# Refining a minibinder against a Psq domain protein

The target is a helix-turn-helix, Psq domain protein from Candidatus Erwinia dacicola.

Target sequence: MEKKMEYRKENKFAFDEVRKESFIRRLKSVIGERSIRAAAKEWGLSFSTLNNYITRGTEPSFVAMQAIAFAEGISLDWLAFGTDDSNMNHPNEGP

Starting binder sequence: PSDMEELEEELVVMLEFMESGKLSDKLVDYQISYLKSKIKKKYKEKSIKKLKDFIKEVKSKGYSKHPLVIKLIKLIEKLENQ

Here is the predicted structure of the unmutated complex.
Amino acid sequence: MEKKMEYRKENKFAFDEVRKESFIRRLKSVIGERSIRAAAKEWGLSFSTLNNYITRGTEPSFVAMQAIAFAEGISLDWLAFGTDDSNMNHPNEGP
Amino acid sequence: PSDMEELEEELVVMLEFMESGKLSDKLVDYQISYLKSKIKKKYKEKSIKKLKDFIKEVKSKGYSKHPLVIKLIKLIEKLENQ
């Protein structure tokens, strides 16, 4: 049992379909009404990088997440992990 | 060149977070998982060299026992045994 839990723990941070969908949802909410091009420019990201996060669910780099979190004044941990609760509508967190 | 430059940027940011006390255990685990998924077989040897050089730098700054170092060493061992 514990060995099985360790395998699951190691895979818990994998960028699977559930984490992709949750991340895309959070990222869209952070972009808000801005175009992808405008948000990318503000964050120092290329359009293609940000567009791939939104449209293809590309796994975000730490560098990209830090740039977004810093520019938006939000928690990097929230952006990266959000919450896994069924409680939605968590308030935005500042840094 | 772009894949190796991206790796270097990731390592630089990780060091900055570690030095400021902001590199949580969850962020370390995320980054190890990210690096596992991004290190291509064709760049394995170059990536190992970059990781070893980074570990030397981190140790020289006094962080030899940080969880990031321990987990990076394990990642290198896995890469070397492929």

All structures and outcomes here are computed rather than measured, with each effect drawn from a comparison of predictions.

## Trial 1

According to the prediction, the variant with Tyr30 to Met in helix 2 and Lys65 to Asp in a loop binds better than the starting binder. Tyr30 hydrogen-bonds to the backbone of target Pro60 and rests against Met65 and Phe81. Methionine gives up that bond but adds target Phe62 and Ala80, suggesting that a flexible nonpolar chain fits this patch. Binder Glu10 also loses a hydrogen bond to target Ser61. Binder position 65 has no lasting contact in either form, though its share of the gain is unknown. This variant becomes the working design.

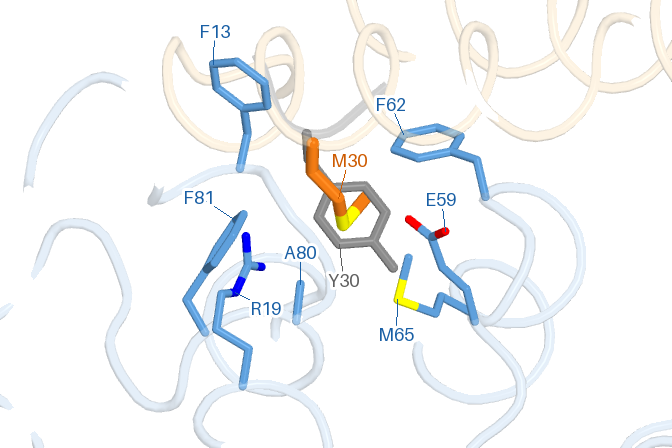
Tyr30 to Met, with the old side chain gray, the new one orange, and target residues including Phe62, Met65, Ala80 and Phe81 blue. These views use one predicted model apiece and draw its polar contacts as dashes; some don't hold up in repeat predictions, and the text doesn't count them.

## Trial 2

Judged against the working design, the Lys22 to Gly variant's predicted hold on the target is neither firmer nor looser. This loop lysine only grazes target Asp77, and glycine makes no lasting contact, so the side chain probably contributes little. Lys22 stays.

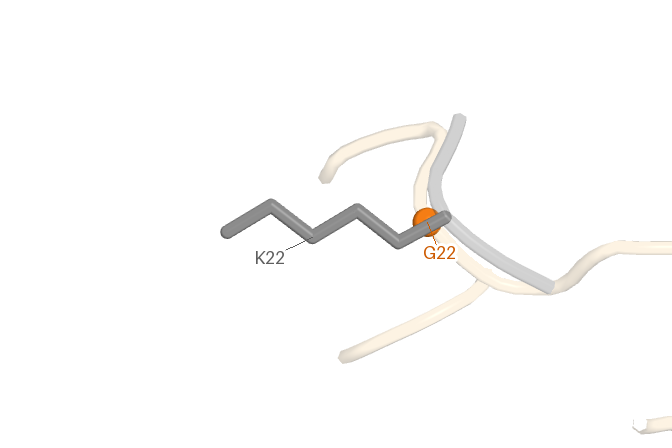
Lys22 to Gly, with no target residue near enough to be drawn.

## Trial 3

Ser24 to Gln, in the same binder loop, is predicted to disfavor binding. Serine hydrogen-bonds to target Asp77, whereas glutamine finds no steady partner and the binder docks differently. A short hydroxyl side chain seems to meet the carboxylate at a distance that a longer polar one cannot match. Ser24 is kept.

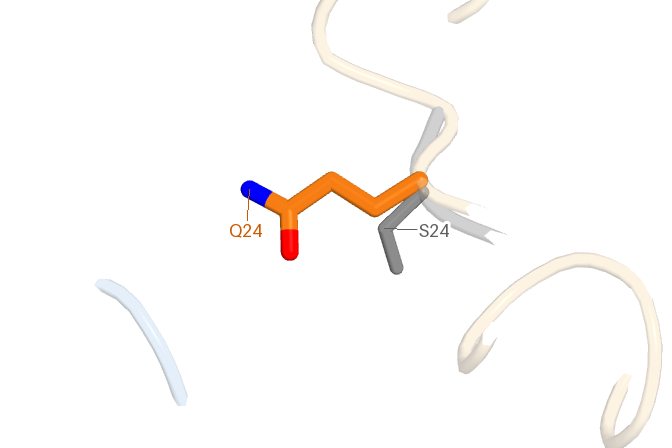
Ser24 to Gln, with the old binder laid onto the new pose and no target residue within drawing range.

## Trial 4

With Met30 to Lys in helix 2, predicted binding suffers greatly. Methionine lies against target Phe62, Met65, Ala80 and Phe81, but the lysine variant cannot be placed reliably on the target. One possibility is that lysine's amine finds no suitable partner to offset the cost of burying it. The mutation is dropped.

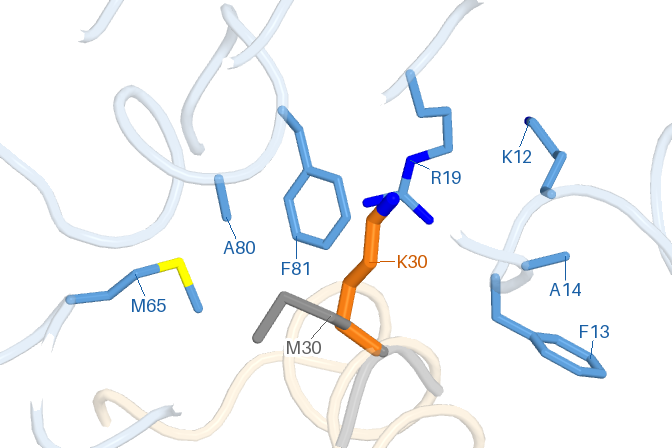
Met30 to Lys, laid onto the earlier pose near target Phe13, Arg19, Met65, Ala80 and Phe81.

## Trial 5

The variant with Glu9 to Arg in helix 1, plus Lys26 to Ala and Leu27 to Ile in helix 2, is predicted to bind worse than the working design. Position 9 still just brushes target Val63, and position 26 still meets Phe81. Ile27 keeps leucine's contacts with target Phe62, Leu76 and Phe81 but loses Asp77. Binder Met30 leaves target Phe62, while binder Glu10 regains its bond to Ser61. These small shifts single out no cause, and the set is discarded.

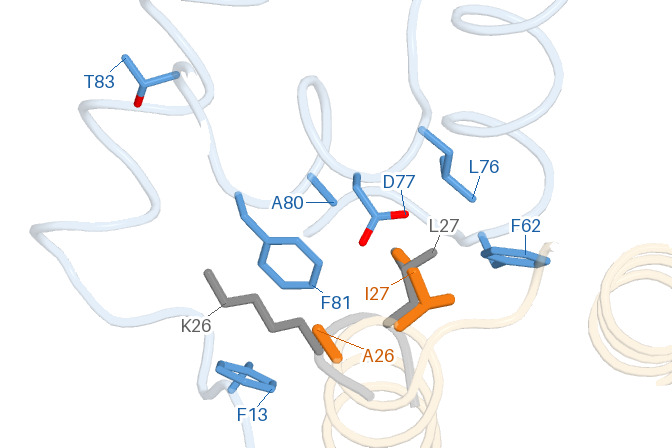
Leu27 to Ile and Lys26 to Ala, near target Phe62, Leu76, Asp77 and Phe81.

## Trial 6

The Glu9 to Phe variant has a looser predicted hold than the working design. The ring turns a glancing helix 1 contact with target Val63 into real packing. However, binder Glu10 and Met14 stop packing against target Phe62, and binder Val13 leaves Gln66. The new contact at the edge appears to cost better ones along the helix, and Glu9 stays.

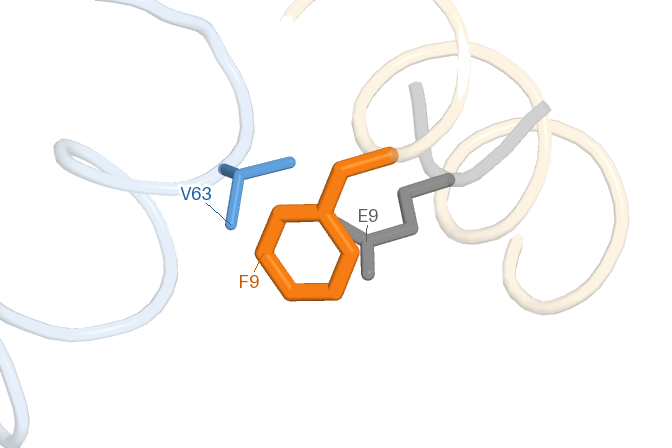
Glu9 to Phe, beside target Val63.

## Trial 7

Together, Val13 to Ile and Met14 to Leu in helix 1 have a neutral influence on predicted binding. Ile13 meets target Phe62, Val63 and Gln66 just as valine does, and Leu14 takes over methionine's contact with Phe62. Binder Leu27 loses touch with target Asp77. These conservative nonpolar swaps reach nothing new, which may explain the tie. The working design is unchanged.

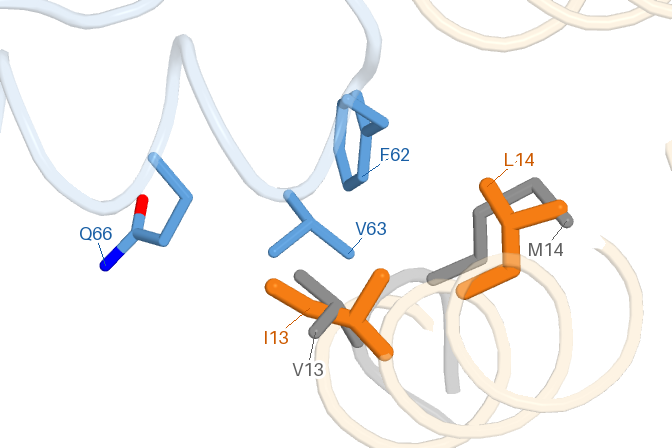
Val13 to Ile and Met14 to Leu, facing target Phe62, Val63 and Gln66.

## Trial 8

With Glu9 to Ile and Glu10 to Leu in helix 1, and Tyr34 to Lys in helix 2, predicted binding suffers severely. No dependable docking emerges. In the working design, Glu9 hardly reaches the target, but binder Glu10 hydrogen-bonds to the backbone of target Phe62 and Val63, and Tyr34 lies against Glu59 and Ser61. A carboxylate suits exposed backbone amides at the start of a helix, and leucine cannot accept such bonds. That loss is a plausible cause, though it is not isolated. All three mutations are rejected.

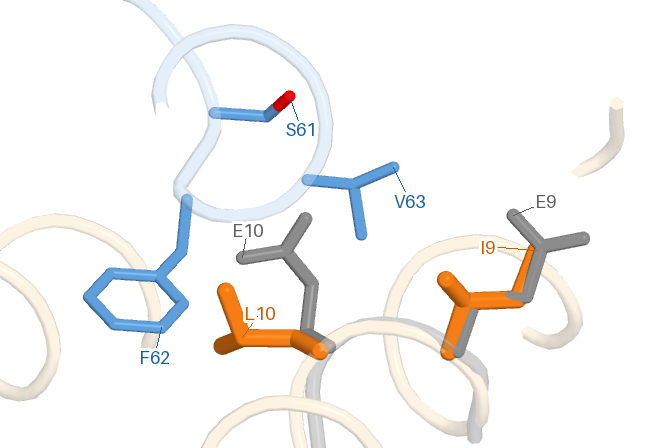
Glu10 to Leu and Glu9 to Ile, laid onto the earlier pose by target Ser61, Phe62 and Val63.

## Trial 9

According to the prediction, the Val13 to Trp variant binds worse than the working design. Tryptophan touches target Phe62, Val63 and Gln66 as valine does, but other contacts give way. Binder Met14 leaves target Phe62, and both Ser24 and Leu27 lose target Asp77. The bulky ring may prop helix 1 away from the surface. It is not retained.

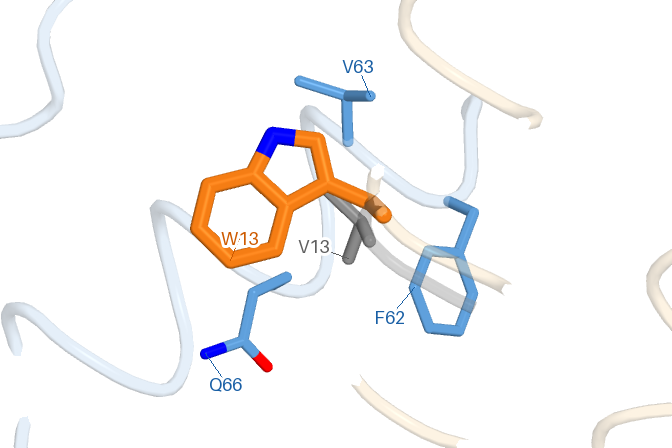
Val13 to Trp, against target Phe62, Val63 and Gln66.

## Trial 10

The variant with Glu10 to Gly and Met14 to Ala in helix 1, and Lys22 to Ala in the following loop, has a far looser predicted hold. Its position on the target is uncertain. The mutations remove Glu10's bonds to the target backbone and trim the methionine that covers target Phe62, and glycine may also destabilize the helix. Since removing the Lys22 side chain is neutral in trial 2, the helix 1 mutations are the likelier causes. None is kept.

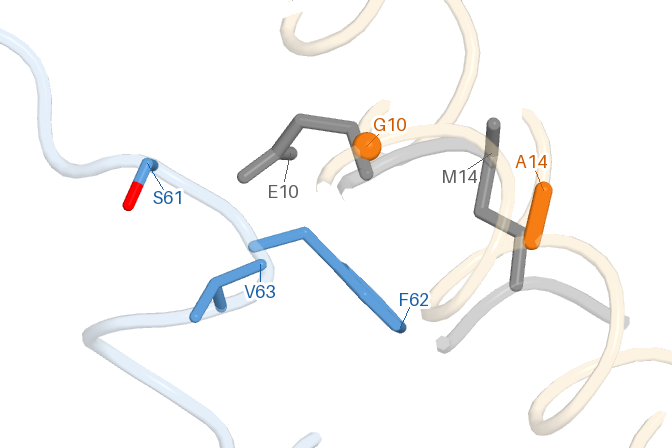
Glu10 to Gly and Met14 to Ala, laid onto the earlier pose near target Ser61, Phe62 and Val63.

## Trial 11

Val13 to Ala in helix 1 is predicted to favor binding strongly. Alanine keeps valine's contact with target Phe62 but gives up Val63 and Gln66, and binder Met30 also leaves Phe62. Lost contacts alone do not explain a gain. Alanine does favor helices more than valine, and its small size may let helix 1 settle more comfortably. That reading fits the lack of gain in the isoleucine variant and the setback with tryptophan. The Ala13 variant becomes the working design.

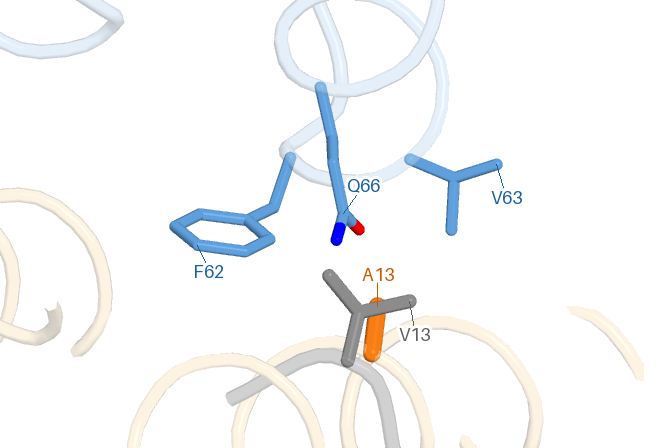
Val13 to Ala, beside target Phe62, Val63 and Gln66.

## Trial 12

With Ala13 to Met in helix 1 and Ser24 to Tyr in the loop, predicted binding suffers badly. The binder shifts, and position 13 trades target Phe62 for Val63. Tyr24 loses serine's bond to target Asp77 and only skims Phe70. Binder Leu23 leaves target Phe62, while Leu27 leaves Asp77 and Phe81. Both mutations enlarge residues that seem to do best small, so either could be responsible. Both are dropped.

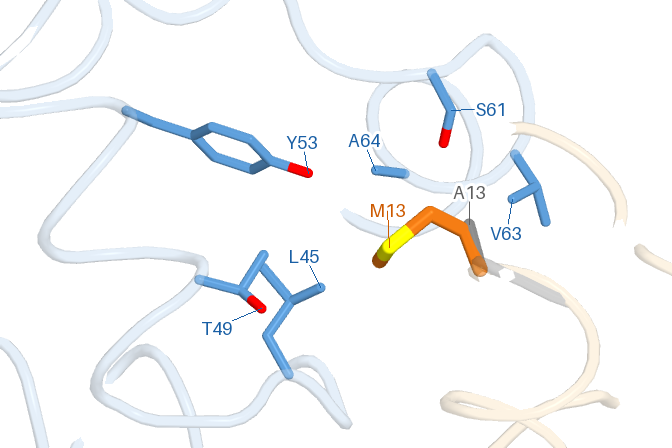
Ala13 to Met, with the old binder laid onto the new pose, near target residues including Ser61, Val63 and Ala64.

## Trial 13

The variant with Ala13 to Leu in helix 1, plus Met30 to His and Tyr34 to Arg in helix 2, is predicted to bind far worse than the working design. It has no trustworthy placement. Leucine restores bulk beside target Phe62, histidine puts a rigid polar ring where methionine meets Met65, Ala80 and Phe81, and arginine replaces the ring lying on Glu59 and Ser61. Any of these could spoil the fit, and the working design stands.

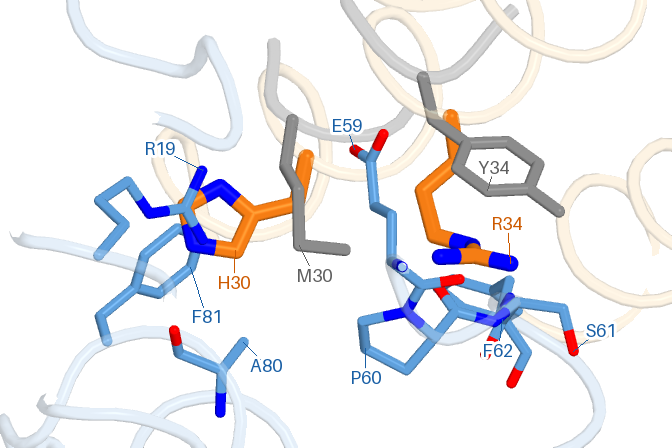
Met30 to His and Tyr34 to Arg, laid onto the earlier pose near target Glu59, Ser61, Ala80 and Phe81.

## Trial 14

Judged against the working design, the variant with Met30 to Lys and Tyr34 to Lys has a much looser predicted hold. Again the docking is unresolved. Both helix 2 positions become flexible cations, replacing the side chains that pack against target Phe81 and Glu59, respectively. Lys30 alone causes a large loss in trial 4, so this pair says little about position 34. Neither mutation is carried forward.

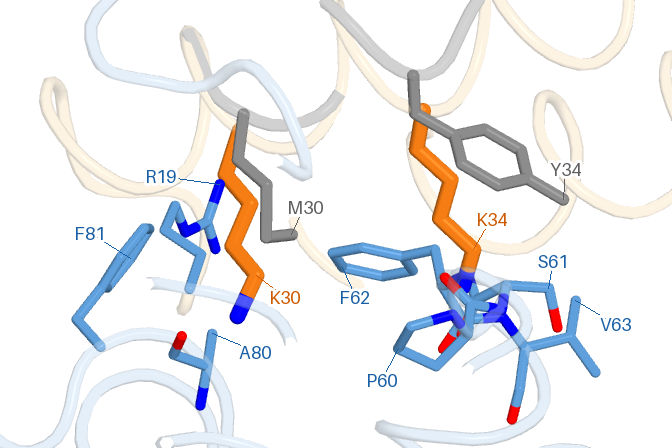
Met30 to Lys and Tyr34 to Lys, laid onto the earlier pose near target Pro60, Ser61, Ala80 and Phe81.

## Trial 15

Ser24 to His in the loop, with Met30 to Trp and Ser33 to Ala in helix 2, is predicted to disfavor binding strongly. The complex cannot be modelled with confidence. The mutations remove the hydroxyl that bonds to target Asp77, and the one at position 33 that bonds to target Asn11 and the Phe13 backbone. Tryptophan may also crowd the space beside target Met65 and Phe81. The effects cannot be separated, and the variant is set aside.

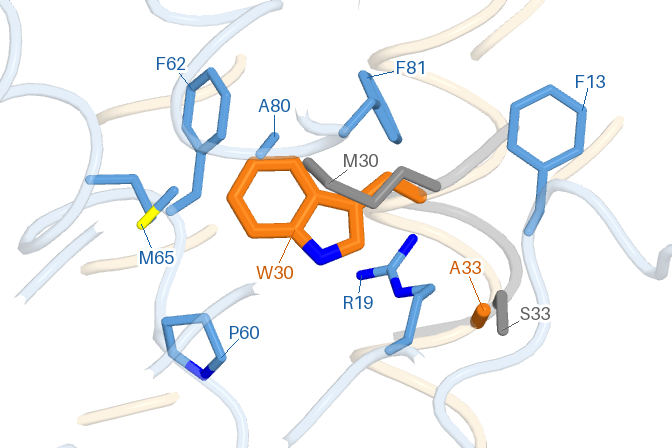
Met30 to Trp and Ser33 to Ala, near target Phe13, Met65, Ala80 and Phe81.

## Trial 16

With Glu10 to Gly in helix 1 and Lys26 to Val in helix 2, predicted binding suffers heavily. No convincing bound arrangement is found. In the working design, Lys26 lies along target Phe81 and hydrogen-bonds to Thr83, a bond valine cannot make. Binder Glu10's bonds to the backbone of target Phe62 and Val63 are also removed. Every replacement of this glutamate accompanies a large loss, which suggests an anchoring role, although it is never mutated alone. Both original residues stay.

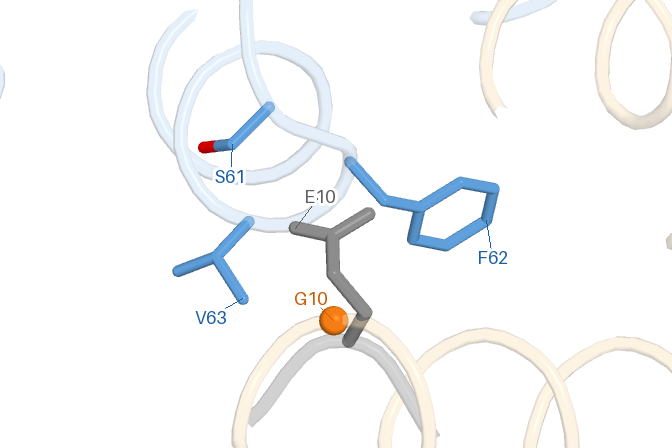
Glu10 to Gly, next to target Ser61, Phe62 and Val63.

## Trial 17

According to the prediction, the variant with Met30 to Arg, Gln31 to Leu and Tyr34 to Arg binds much worse than the working design. These helix 2 mutations leave the docking in doubt. They alter the packing on target Met65 and Phe81 at position 30, Phe62 at position 31, and Glu59 and Ser61 at position 34. Two arginines a turn apart might repel each other or compete for target Glu59, but no individual mutation can be blamed. The set is rejected.

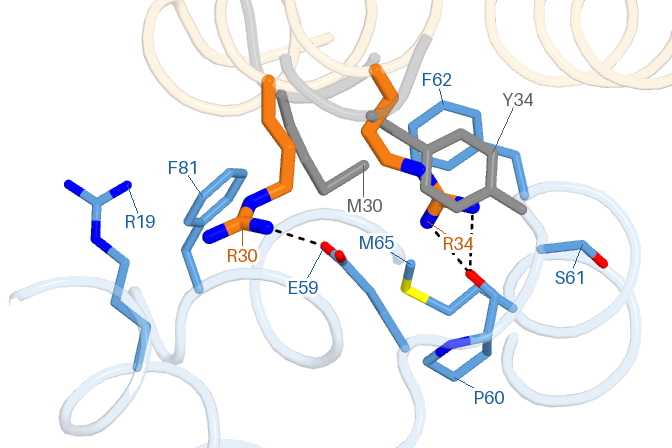
Met30 to Arg and Tyr34 to Arg, near target Glu59, Pro60, Ser61, Met65 and Phe81.

## Trial 18

The variant with Leu27 to Ile, Tyr34 to Arg and Ser37 to His, all in helix 2, has a far looser predicted hold. Ile27 keeps leucine's contacts and adds target Phe62. Arg34 replaces tyrosine's packing with a salt bridge to target Glu59 and a bond to the Pro60 backbone. His37 loses serine's bond to Glu59 and only brushes target Glu10.

Elsewhere, binder Met30 trades target Ala80 for Phe13, binder Glu10 stops packing against Ser61, and Leu23 leaves Phe62. The new polar contacts apparently fail to repay the disturbed packing, and none of the mutations is kept.

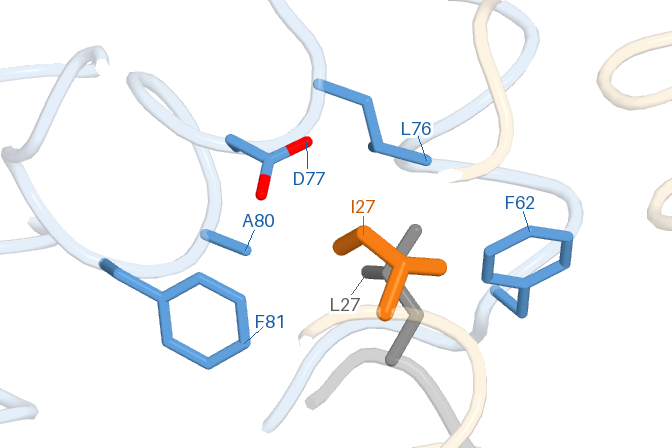
Leu27 to Ile, among target Phe62, Leu76, Asp77, Ala80 and Phe81.

## Trial 19

Met30 to Arg in helix 2, with Tyr43 to Asp in a loop and Lys46 to Glu in helix 3, is predicted to favor binding. Arginine keeps methionine's packing on target Met65 and Phe81, gives up Ala80, and adds a salt bridge to Glu59 and a hydrogen bond to the Pro60 backbone. Binder Ser37 loses its own bond to Glu59.

Arginine's reach and broad guanidinium group may satisfy polar partners that lysine cannot. Unlike in trial 17, binder Gln31 and Tyr34 remain in place. Positions 43 and 46 make no lasting target contact before or after, but an indirect contribution cannot be excluded. All three mutations enter the working design.

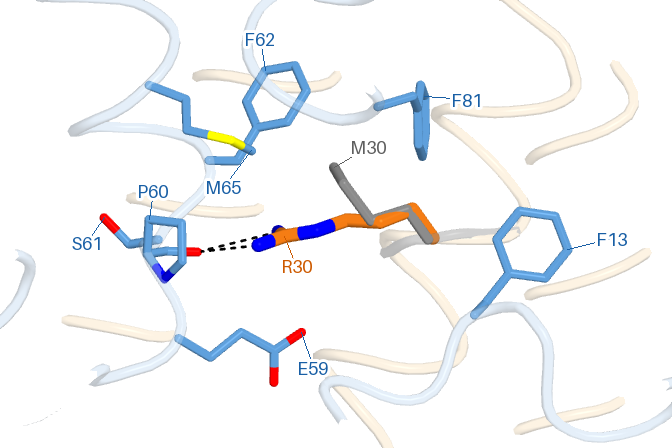
Met30 to Arg, near target Glu59, Pro60, Met65 and Phe81.

## The final design

The trial 19 variant is the best overall, with a confidently modelled interface and far better predicted binding than the start. It carries Val13 to Ala, Tyr30 to Arg, Tyr43 to Asp, Lys46 to Glu and Lys65 to Asp.

Final binder sequence: PSDMEELEEELVAMLEFMESGKLSDKLVDRQISYLKSKIKKKDKEESIKKLKDFIKEVKSKGYSDHPLVIKLIKLIEKLENQ

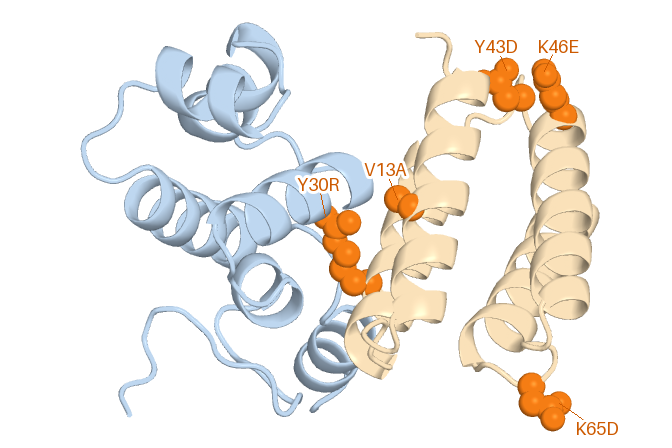
The final complex, with the target pale blue, the binder pale orange, and side chains that differ from the start as orange spheres.

## What this target wants from a binder

The predictions favor close, uncrowded packing around target Phe62, supplied by binder Ala13, Met14, Phe17, Leu23 and Gln31. A small residue at position 13 gives the clearest single gain. Binder Phe17 and Leu27 cover target Leu76, Lys26 and Leu27 meet Phe81, and Asp29 and Ser33 rest against target Phe13.

Around this nonpolar center, the predictions favor precisely placed polar groups: a carboxylate at binder position 10 for the backbone of target Phe62 and Val63, and a short hydroxyl at position 24 for Asp77. Position 30 does best with a long chain that lies on target Met65 and Phe81, ending in the best design in a guanidinium that reaches Glu59 and Pro60. Tyrosine at position 34 covers target Glu59, Pro60 and Ser61.

The predictions argue against bulk at binder positions 9, 13 and 24, and against lysine at 30. They also discourage replacing binder Glu10 or Tyr34, though that evidence comes only from combined mutations. An added contact is not enough to improve predicted binding here, and the surrounding fit appears to matter more.